# Side-chain swaps in a minibinder against an OB-fold protein

The surface covered by the binder on its target, an OB-fold domain-containing protein from Pseudomonadota, consisted of largely hydrophobic strands, their adjoining loops and several arginines. All structures and binding effects described here were predicted by computation, and none is an experimental finding.

Target sequence: MTAARVLDHVFGAPPIAAGLFDVDTSGAPFLMGGHCDRCDRYVFPYSESCPACLSGMKHVRLGGEGVIYSHTTVRTKPPYGLPQPYSVAFIDLNDAPLRIFALLDHSMAGGFRIGDRVKLKVGVIGHDGEGDPRARGYFTLKDSR

Starting 70-residue binder: GLLLDFVANQREDGETRRVRIEIYRDEDTGLLVAKTTILDEDGNVVDPDSRVYRAPANAPDPLFFSVERN

Predicted starting complex, target first:
Amino acid sequence: MTAARVLDHVFGAPPIAAGLFDVDTSGAPFLMGGHCDRCDRYVFPYSESCPACLSGMKHVRLGGEGVIYSHTTVRTKPPYGLPQPYSVAFIDLNDAPLRIFALLDHSMAGGFRIGDRVKLKVGVIGHDGEGDPRARGYFTLKDSR
Amino acid sequence: GLLLDFVANQREDGETRRVRIEIYRDEDTGLLVAKTTILDEDGNVVDPDSRVYRAPANAPDPLFFSVERN
Repeated sequence: MTAARVLDHVFGAPPIAAGLFDVDTSGAPFLMGGHCDRCDRYVFPYSESCPACLSGMKHVRLGGEGVIYSHTTVRTKPPYGLPQPYSVAFIDLNDAPLRIFALLDHSMAGGFRIGDRVKLKVGVIGHDGEGDPRARGYFTLKDSR
Repeated sequence: GLLLDFVANQREDGETRRVRIEIYRDEDTGLLVAKTTILDEDGNVVDPDSRVYRAPANAPDPLFFSVERN
């Protein structure tokens, strides 16, 4: 199918935004970002222009694994219909020099520690600003404890 | 405006420190900003100079964006 990617059937709803993530042939999700060959700089999400030199950026797969740098559980009223409470983290990617702010797996709340290995998942979580359900990326433990 | 405001623990210089993290969109650029402020155990600011990490690219979801790792 050469038309628009039908990720909403894979994830149960349209992605919160286009181009954030995709699935490989095994069904594993990965992040999509930008790389500037001139500066050797990476960005997520993708940007058409390098933030340093303004050269055109190439699309690049950033992988889907990383290590928790920081995390917390937020107990105040969430935006966008997220669970209350919800957990978030900064995650250092394995395959790019980027730190990702992202949701953590709600089903694993209380089970995350700084230094844990995590992997990307995609699921329907909350809604967009118009109230429509959307698929978002989140991270879960890579290894069972 | 301010989108998220919370306290987290993160590792700084081999130590775990409490930080306040504020995530907002810069009104002039529309880019997400993560402003971090180191706190003591009572919640008071330890270092008045906040560290500000700007997303290098537009991120439509404030719950999914990158900063560069230093």

Each mutant was made from, and compared with, the best design up to that point, called the reference.

## The first strand and the long loop

The first mutant had tyrosine in place of binder Leu4, which had rested against target Phe101. Once this swap was introduced, predicted binding became neither tighter nor weaker, and leucine was kept. Tyr4 met target Pro79 instead, perhaps trading one nonpolar contact for another.

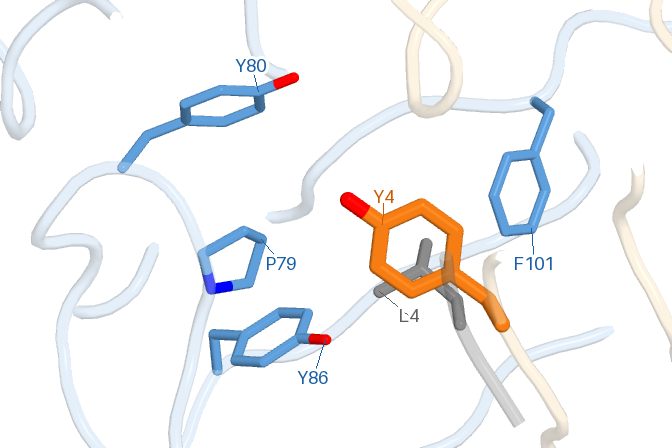
Tyrosine (orange) in place of binder Leu4 (gray), with target Pro79, Tyr80, Tyr86 and Phe101 in blue. These views use one predicted model apiece and draw its polar contacts as dashes; the text follows the consensus of the predictions, so the two can differ.

Asparagine was tried in place of binder Asp61, a loop residue that touched target Ile16 and formed a salt bridge with target Arg136. For this mutant, computed binding strength shrank. Asn61 only grazed both partners, probably because a neutral amide cannot reproduce the charge pairing.

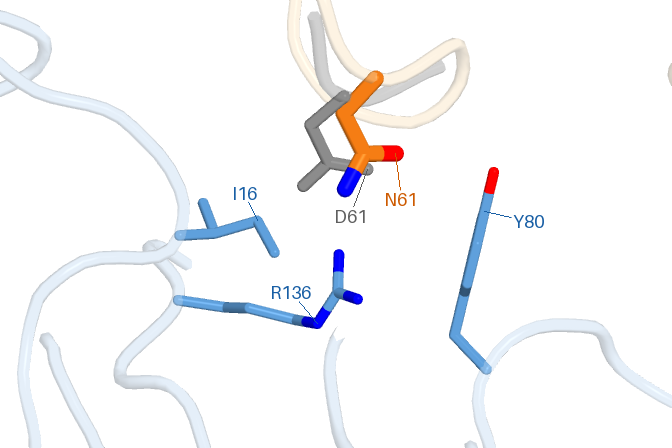
Asparagine in place of binder Asp61, with target Ile16, Tyr80 and Arg136.

The next mutant combined phenylalanine in place of binder Asn58, lysine in place of Ala59 and tryptophan in place of Phe64. Asn58 had brushed target Pro45, Ala59 had rested on it, and Phe64 had filled a target pocket lined by Leu20, Phe21, Leu31, Phe44, Ile100, Ala102 and Gly137. Binding was expected to be far weaker than the reference's. Phe58 gained nonpolar contacts, but Lys59 held no stable contact and Trp64 lost target Leu20, Phe21 and Ile100. The larger ring may have fitted poorly, although no swap was isolated.

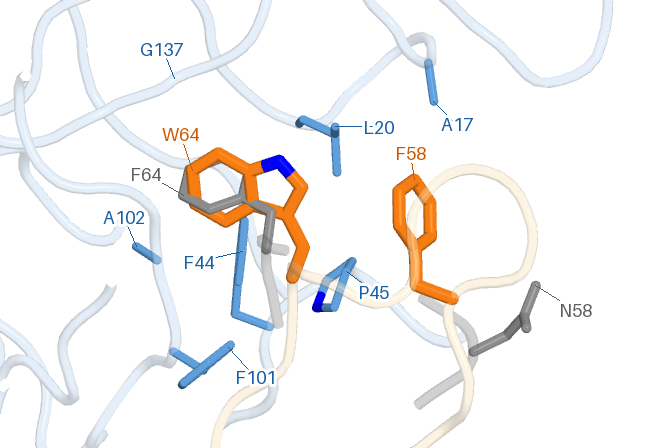
Tryptophan in place of binder Phe64 and phenylalanine in place of Asn58, with target residues including Leu20, Phe44 and Pro45.

Glutamine in place of binder Asn9 came with tyrosine in place of Glu12 and isoleucine in place of Asp61. Asn9 had skimmed target Ser70, His71 and Ile114, Glu12 had hydrogen-bonded to target Tyr69, and Asp61 had paired with target Arg136. This mutant was predicted to bind less avidly than the reference. Gln9 stayed peripheral, while the hydrogen bond and salt bridge disappeared, and either loss could have contributed.

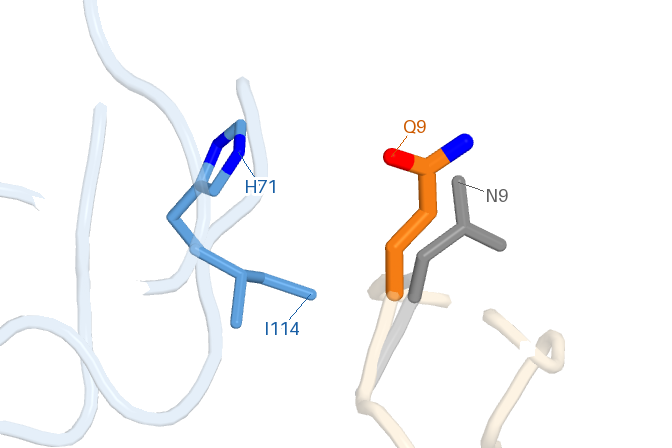
Glutamine in place of binder Asn9, with target His71 and Ile114.

## The fifth strand and its flanks

Arginine went in place of binder Val67, which lay against target Arg99 and shared a backbone hydrogen bond with it. Once it was introduced, the design became a weaker binder in the model. The backbone bond survived, but two positive side chains now sat close together and probably repelled each other.

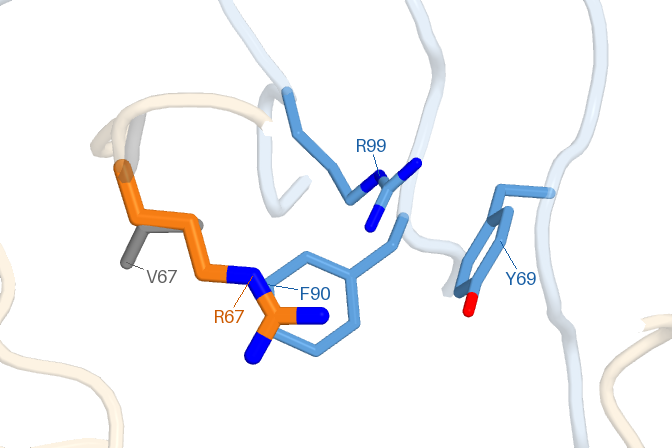
Arginine in place of binder Val67, with target Tyr69, Phe90 and Arg99.

Histidine was tried in place of binder Arg69, which touched target Asp92, Pro97, Leu98 and Arg99 and hydrogen-bonded to the target backbone at Leu93 and Pro97. Predicted binding strength persisted, and the reference stood. His69 touched only Leu98 and Arg99, suggesting that arginine's wider network added little overall.

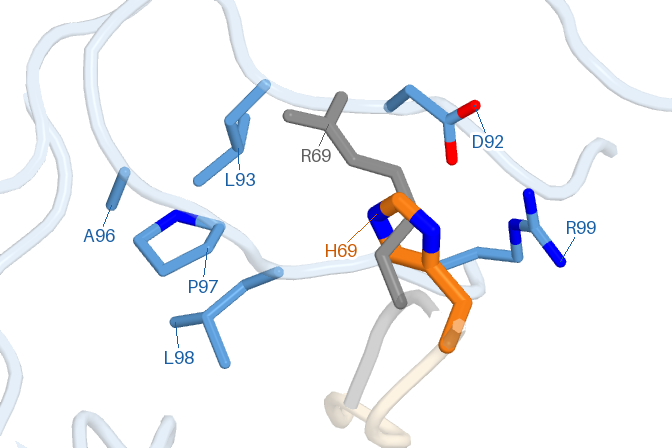
Histidine in place of binder Arg69, with target residues including Asp92, Pro97, Leu98 and Arg99.

Isoleucine went in place of binder Val67, the neighbour of target Arg99. For this mutant, binding was expected to be stronger than the reference's, and the swap was carried forward. Ile67 preserved valine's contacts and also reached target Phe90, so its extra carbon plausibly improved hydrophobic packing.

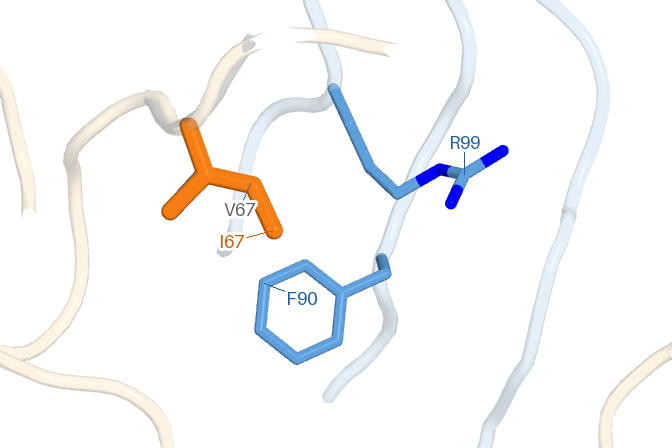
Isoleucine in place of binder Val67, with target Phe90 and Arg99.

Glycine in place of binder Ala59 accompanied phenylalanine in place of Leu63 and threonine in place of Ile67. The old residues had touched, respectively, target Pro45, Leu82, and both Phe90 and Arg99. The mutant was predicted to bind far less avidly than the reference. Phe63 spread over more of the target, but Gly59 nearly lost Pro45 and Thr67 kept only its backbone bond. Lost packing or a looser loop may have outweighed the added contacts.

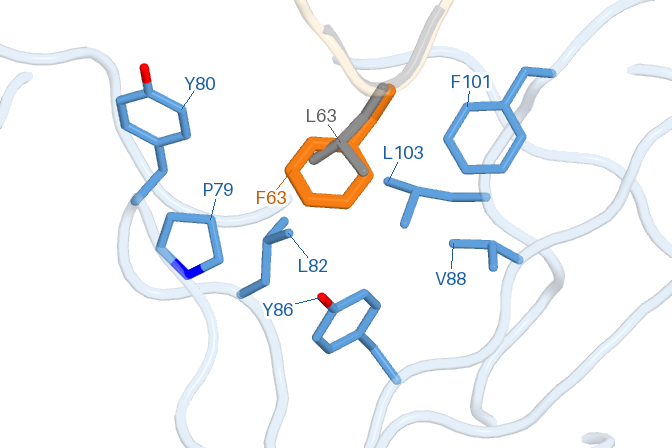
Phenylalanine in place of binder Leu63, with target residues including Pro79, Leu82, Tyr86, Val88 and Leu103.

Another mutant carried threonine in place of binder Phe65, aspartate in place of Glu68 and threonine in place of Arg69. Phe65 had packed against target Phe101 and bonded to its backbone, Glu68 had formed a salt bridge with target Arg41, and Arg69 had engaged the target loop around Pro97. Once these swaps were introduced, modelled binding became far weaker. The binder could not be placed reliably on the target, leaving no contacts from which to identify a cause.

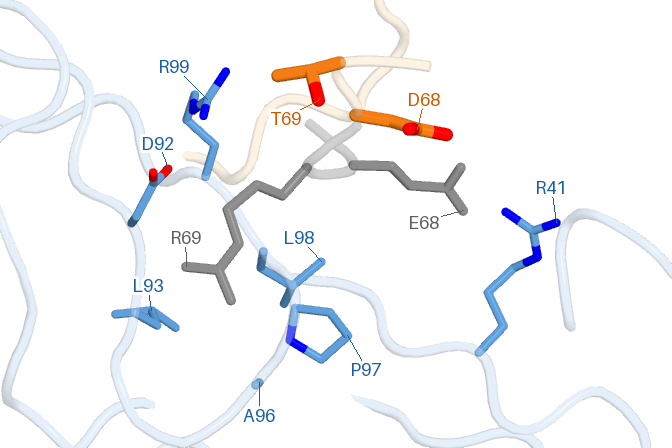
Threonine in place of binder Arg69 and aspartate in place of Glu68, laid onto the reference's pose, with target residues including Arg41, Asp92 and Pro97.

Alanine was tried in place of binder Ser66, which touched target Phe44 and Leu98 and hydrogen-bonded to the Phe44 backbone through both its side chain and main chain. For this mutant, predicted binding strength grew, and it became the reference. Ala66 kept the packing, though neither hydrogen bond appeared in this model. A methyl group may have suited these nonpolar neighbours better than a hydroxyl.

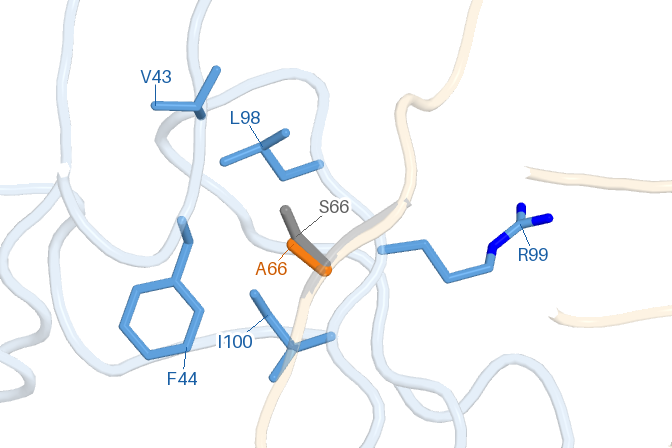
Alanine in place of binder Ser66, with target residues including Phe44, Leu98 and Ile100.

## The interface rim and the long loop

Tyrosine went in place of binder Asn9, which only skimmed target Tyr69, Ser70, His71 and Ile114. Binding was expected to be weaker than the reference's. Tyr9 made the same glancing contacts, which left the result unexplained.

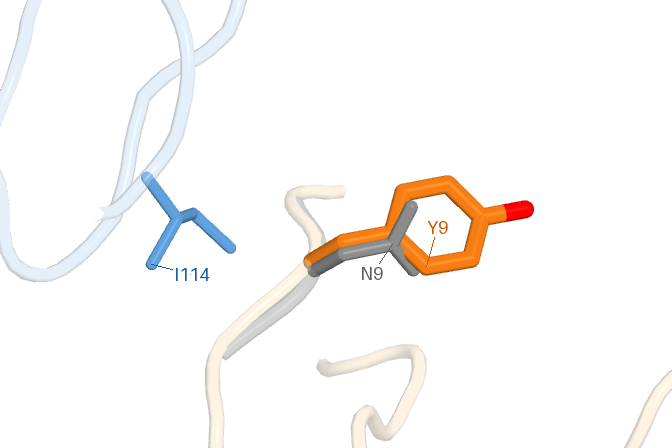
Tyrosine in place of binder Asn9, with target Ile114.

Glutamate was tried in place of binder Asp61, the partner of target Ile16 and Arg136. The mutant was predicted to bind far less avidly than the reference. Glu61 lost both partners and merely brushed target Tyr80. Charge alone thus seemed insufficient, as the longer side chain probably misplaced the carboxylate.

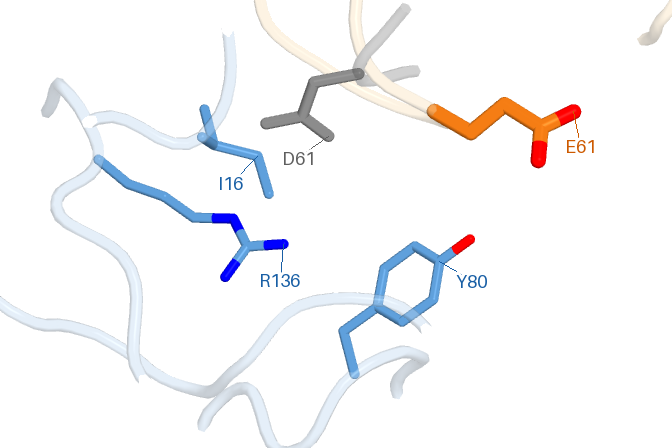
Glutamate in place of binder Asp61, with target Ile16, Tyr80 and Arg136.

Glutamate in place of binder Asn9 came with valine in place of Ala34 and methionine in place of Asn58. The old residues had lightly touched, respectively, the target rim around Ile114, target Phe90 and target Pro45. Once these swaps were introduced, the design became a tighter binder in the model, and all three were kept. Glu9 and Met58 remained marginal, while Val34 settled against Phe90 and binder Ile67 lost contact with that ring. Valine's packing may have helped, but its contribution was not isolated.

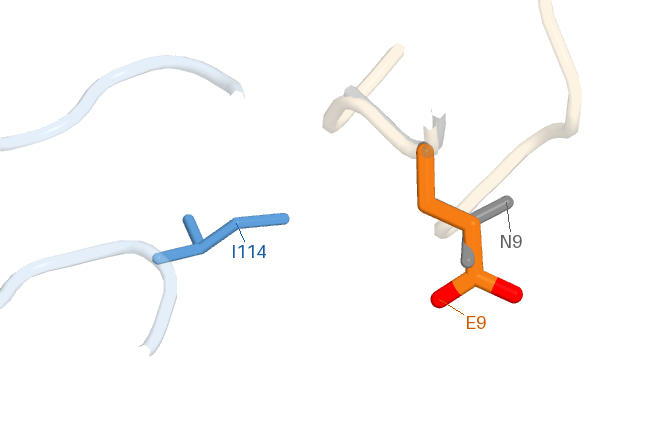
Glutamate in place of binder Asn9, with target Ile114.

The next mutant had glutamate in place of binder Asp49, valine in place of Pro56 and serine in place of Ala59. Asp49 had lacked a stable target partner, Pro56 had touched target Val43 and Pro51, and Ala59 had touched target Pro45. Computed binding strength persisted, and the reference was retained. Val56 met target Val43 and Leu98 while Ser59 kept Pro45, apparently an even exchange.

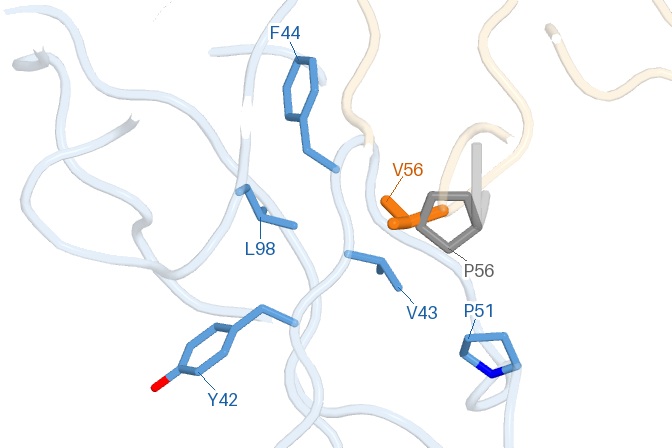
Valine in place of binder Pro56, with target residues including Val43, Pro51 and Leu98.

Isoleucine was tried alone in place of binder Asp61, which still engaged target Ile16 and Arg136. Binding was expected to be far weaker than the reference's. Ile61 kept Ile16 but lost the salt bridge, suggesting that nonpolar contact could not replace it.

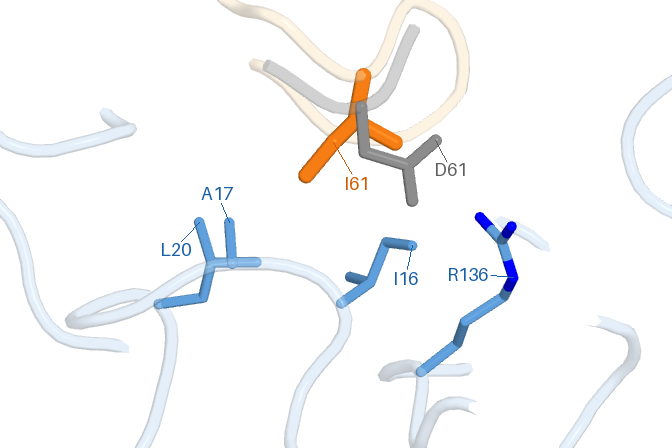
Isoleucine in place of binder Asp61, with target Ile16, Ala17, Leu20 and Arg136.

Arginine in place of binder Asp5 and glutamate in place of Asp49 were combined with isoleucine in place of Asp61. Only Asp61 had held stable target contacts, with Ile16 and Arg136. This mutant was predicted to bind far less avidly than the reference. Arg5 and Glu49 found no lasting target partners, and the missing salt bridge was again the likely cause.

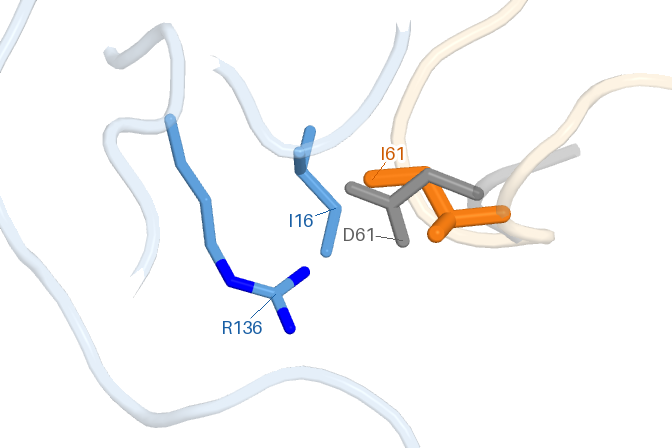
Isoleucine in place of binder Asp61, with target Ile16 and Arg136.

## The whole interface

The best design carried Glu9, Val34, Met58, Ala66 and Ile67. It was predicted to bind far better than the start, with a confidently modelled interface.

Final sequence: GLLLDFVAEQREDGETRRVRIEIYRDEDTGLLVVKTTILDEDGNVVDPDSRVYRAPAMAPDPLFFAIERN

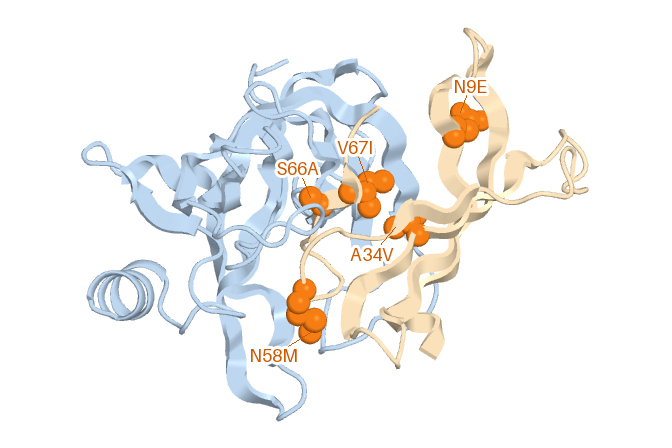
The final complex, with the target pale blue, the binder pale orange and side chains differing from the start as orange spheres.

The predictions favored a binder whose fifth strand paired with the target backbone at Phe44, Arg99 and Phe101, with binder Phe64 in the adjacent hydrophobic pocket and Glu68 beside target Arg41. Binder Phe6, Ile21, Ile23 and Val34 covered the target patch around Phe90 and Phe101. Single swaps most clearly supported a short acid, aspartate, at binder position 61, a small nonpolar alanine at 66 and a branched hydrophobic isoleucine at 67. Positions 4, 56 and 69 were more tolerant.

The predictions disfavored neutralizing or lengthening binder Asp61, placing a positive charge at 67 beside target Arg99, and using tyrosine at 9. Mutants that replaced binder Phe64 or Phe65 also fared poorly in the models, although those swaps were tested only alongside others.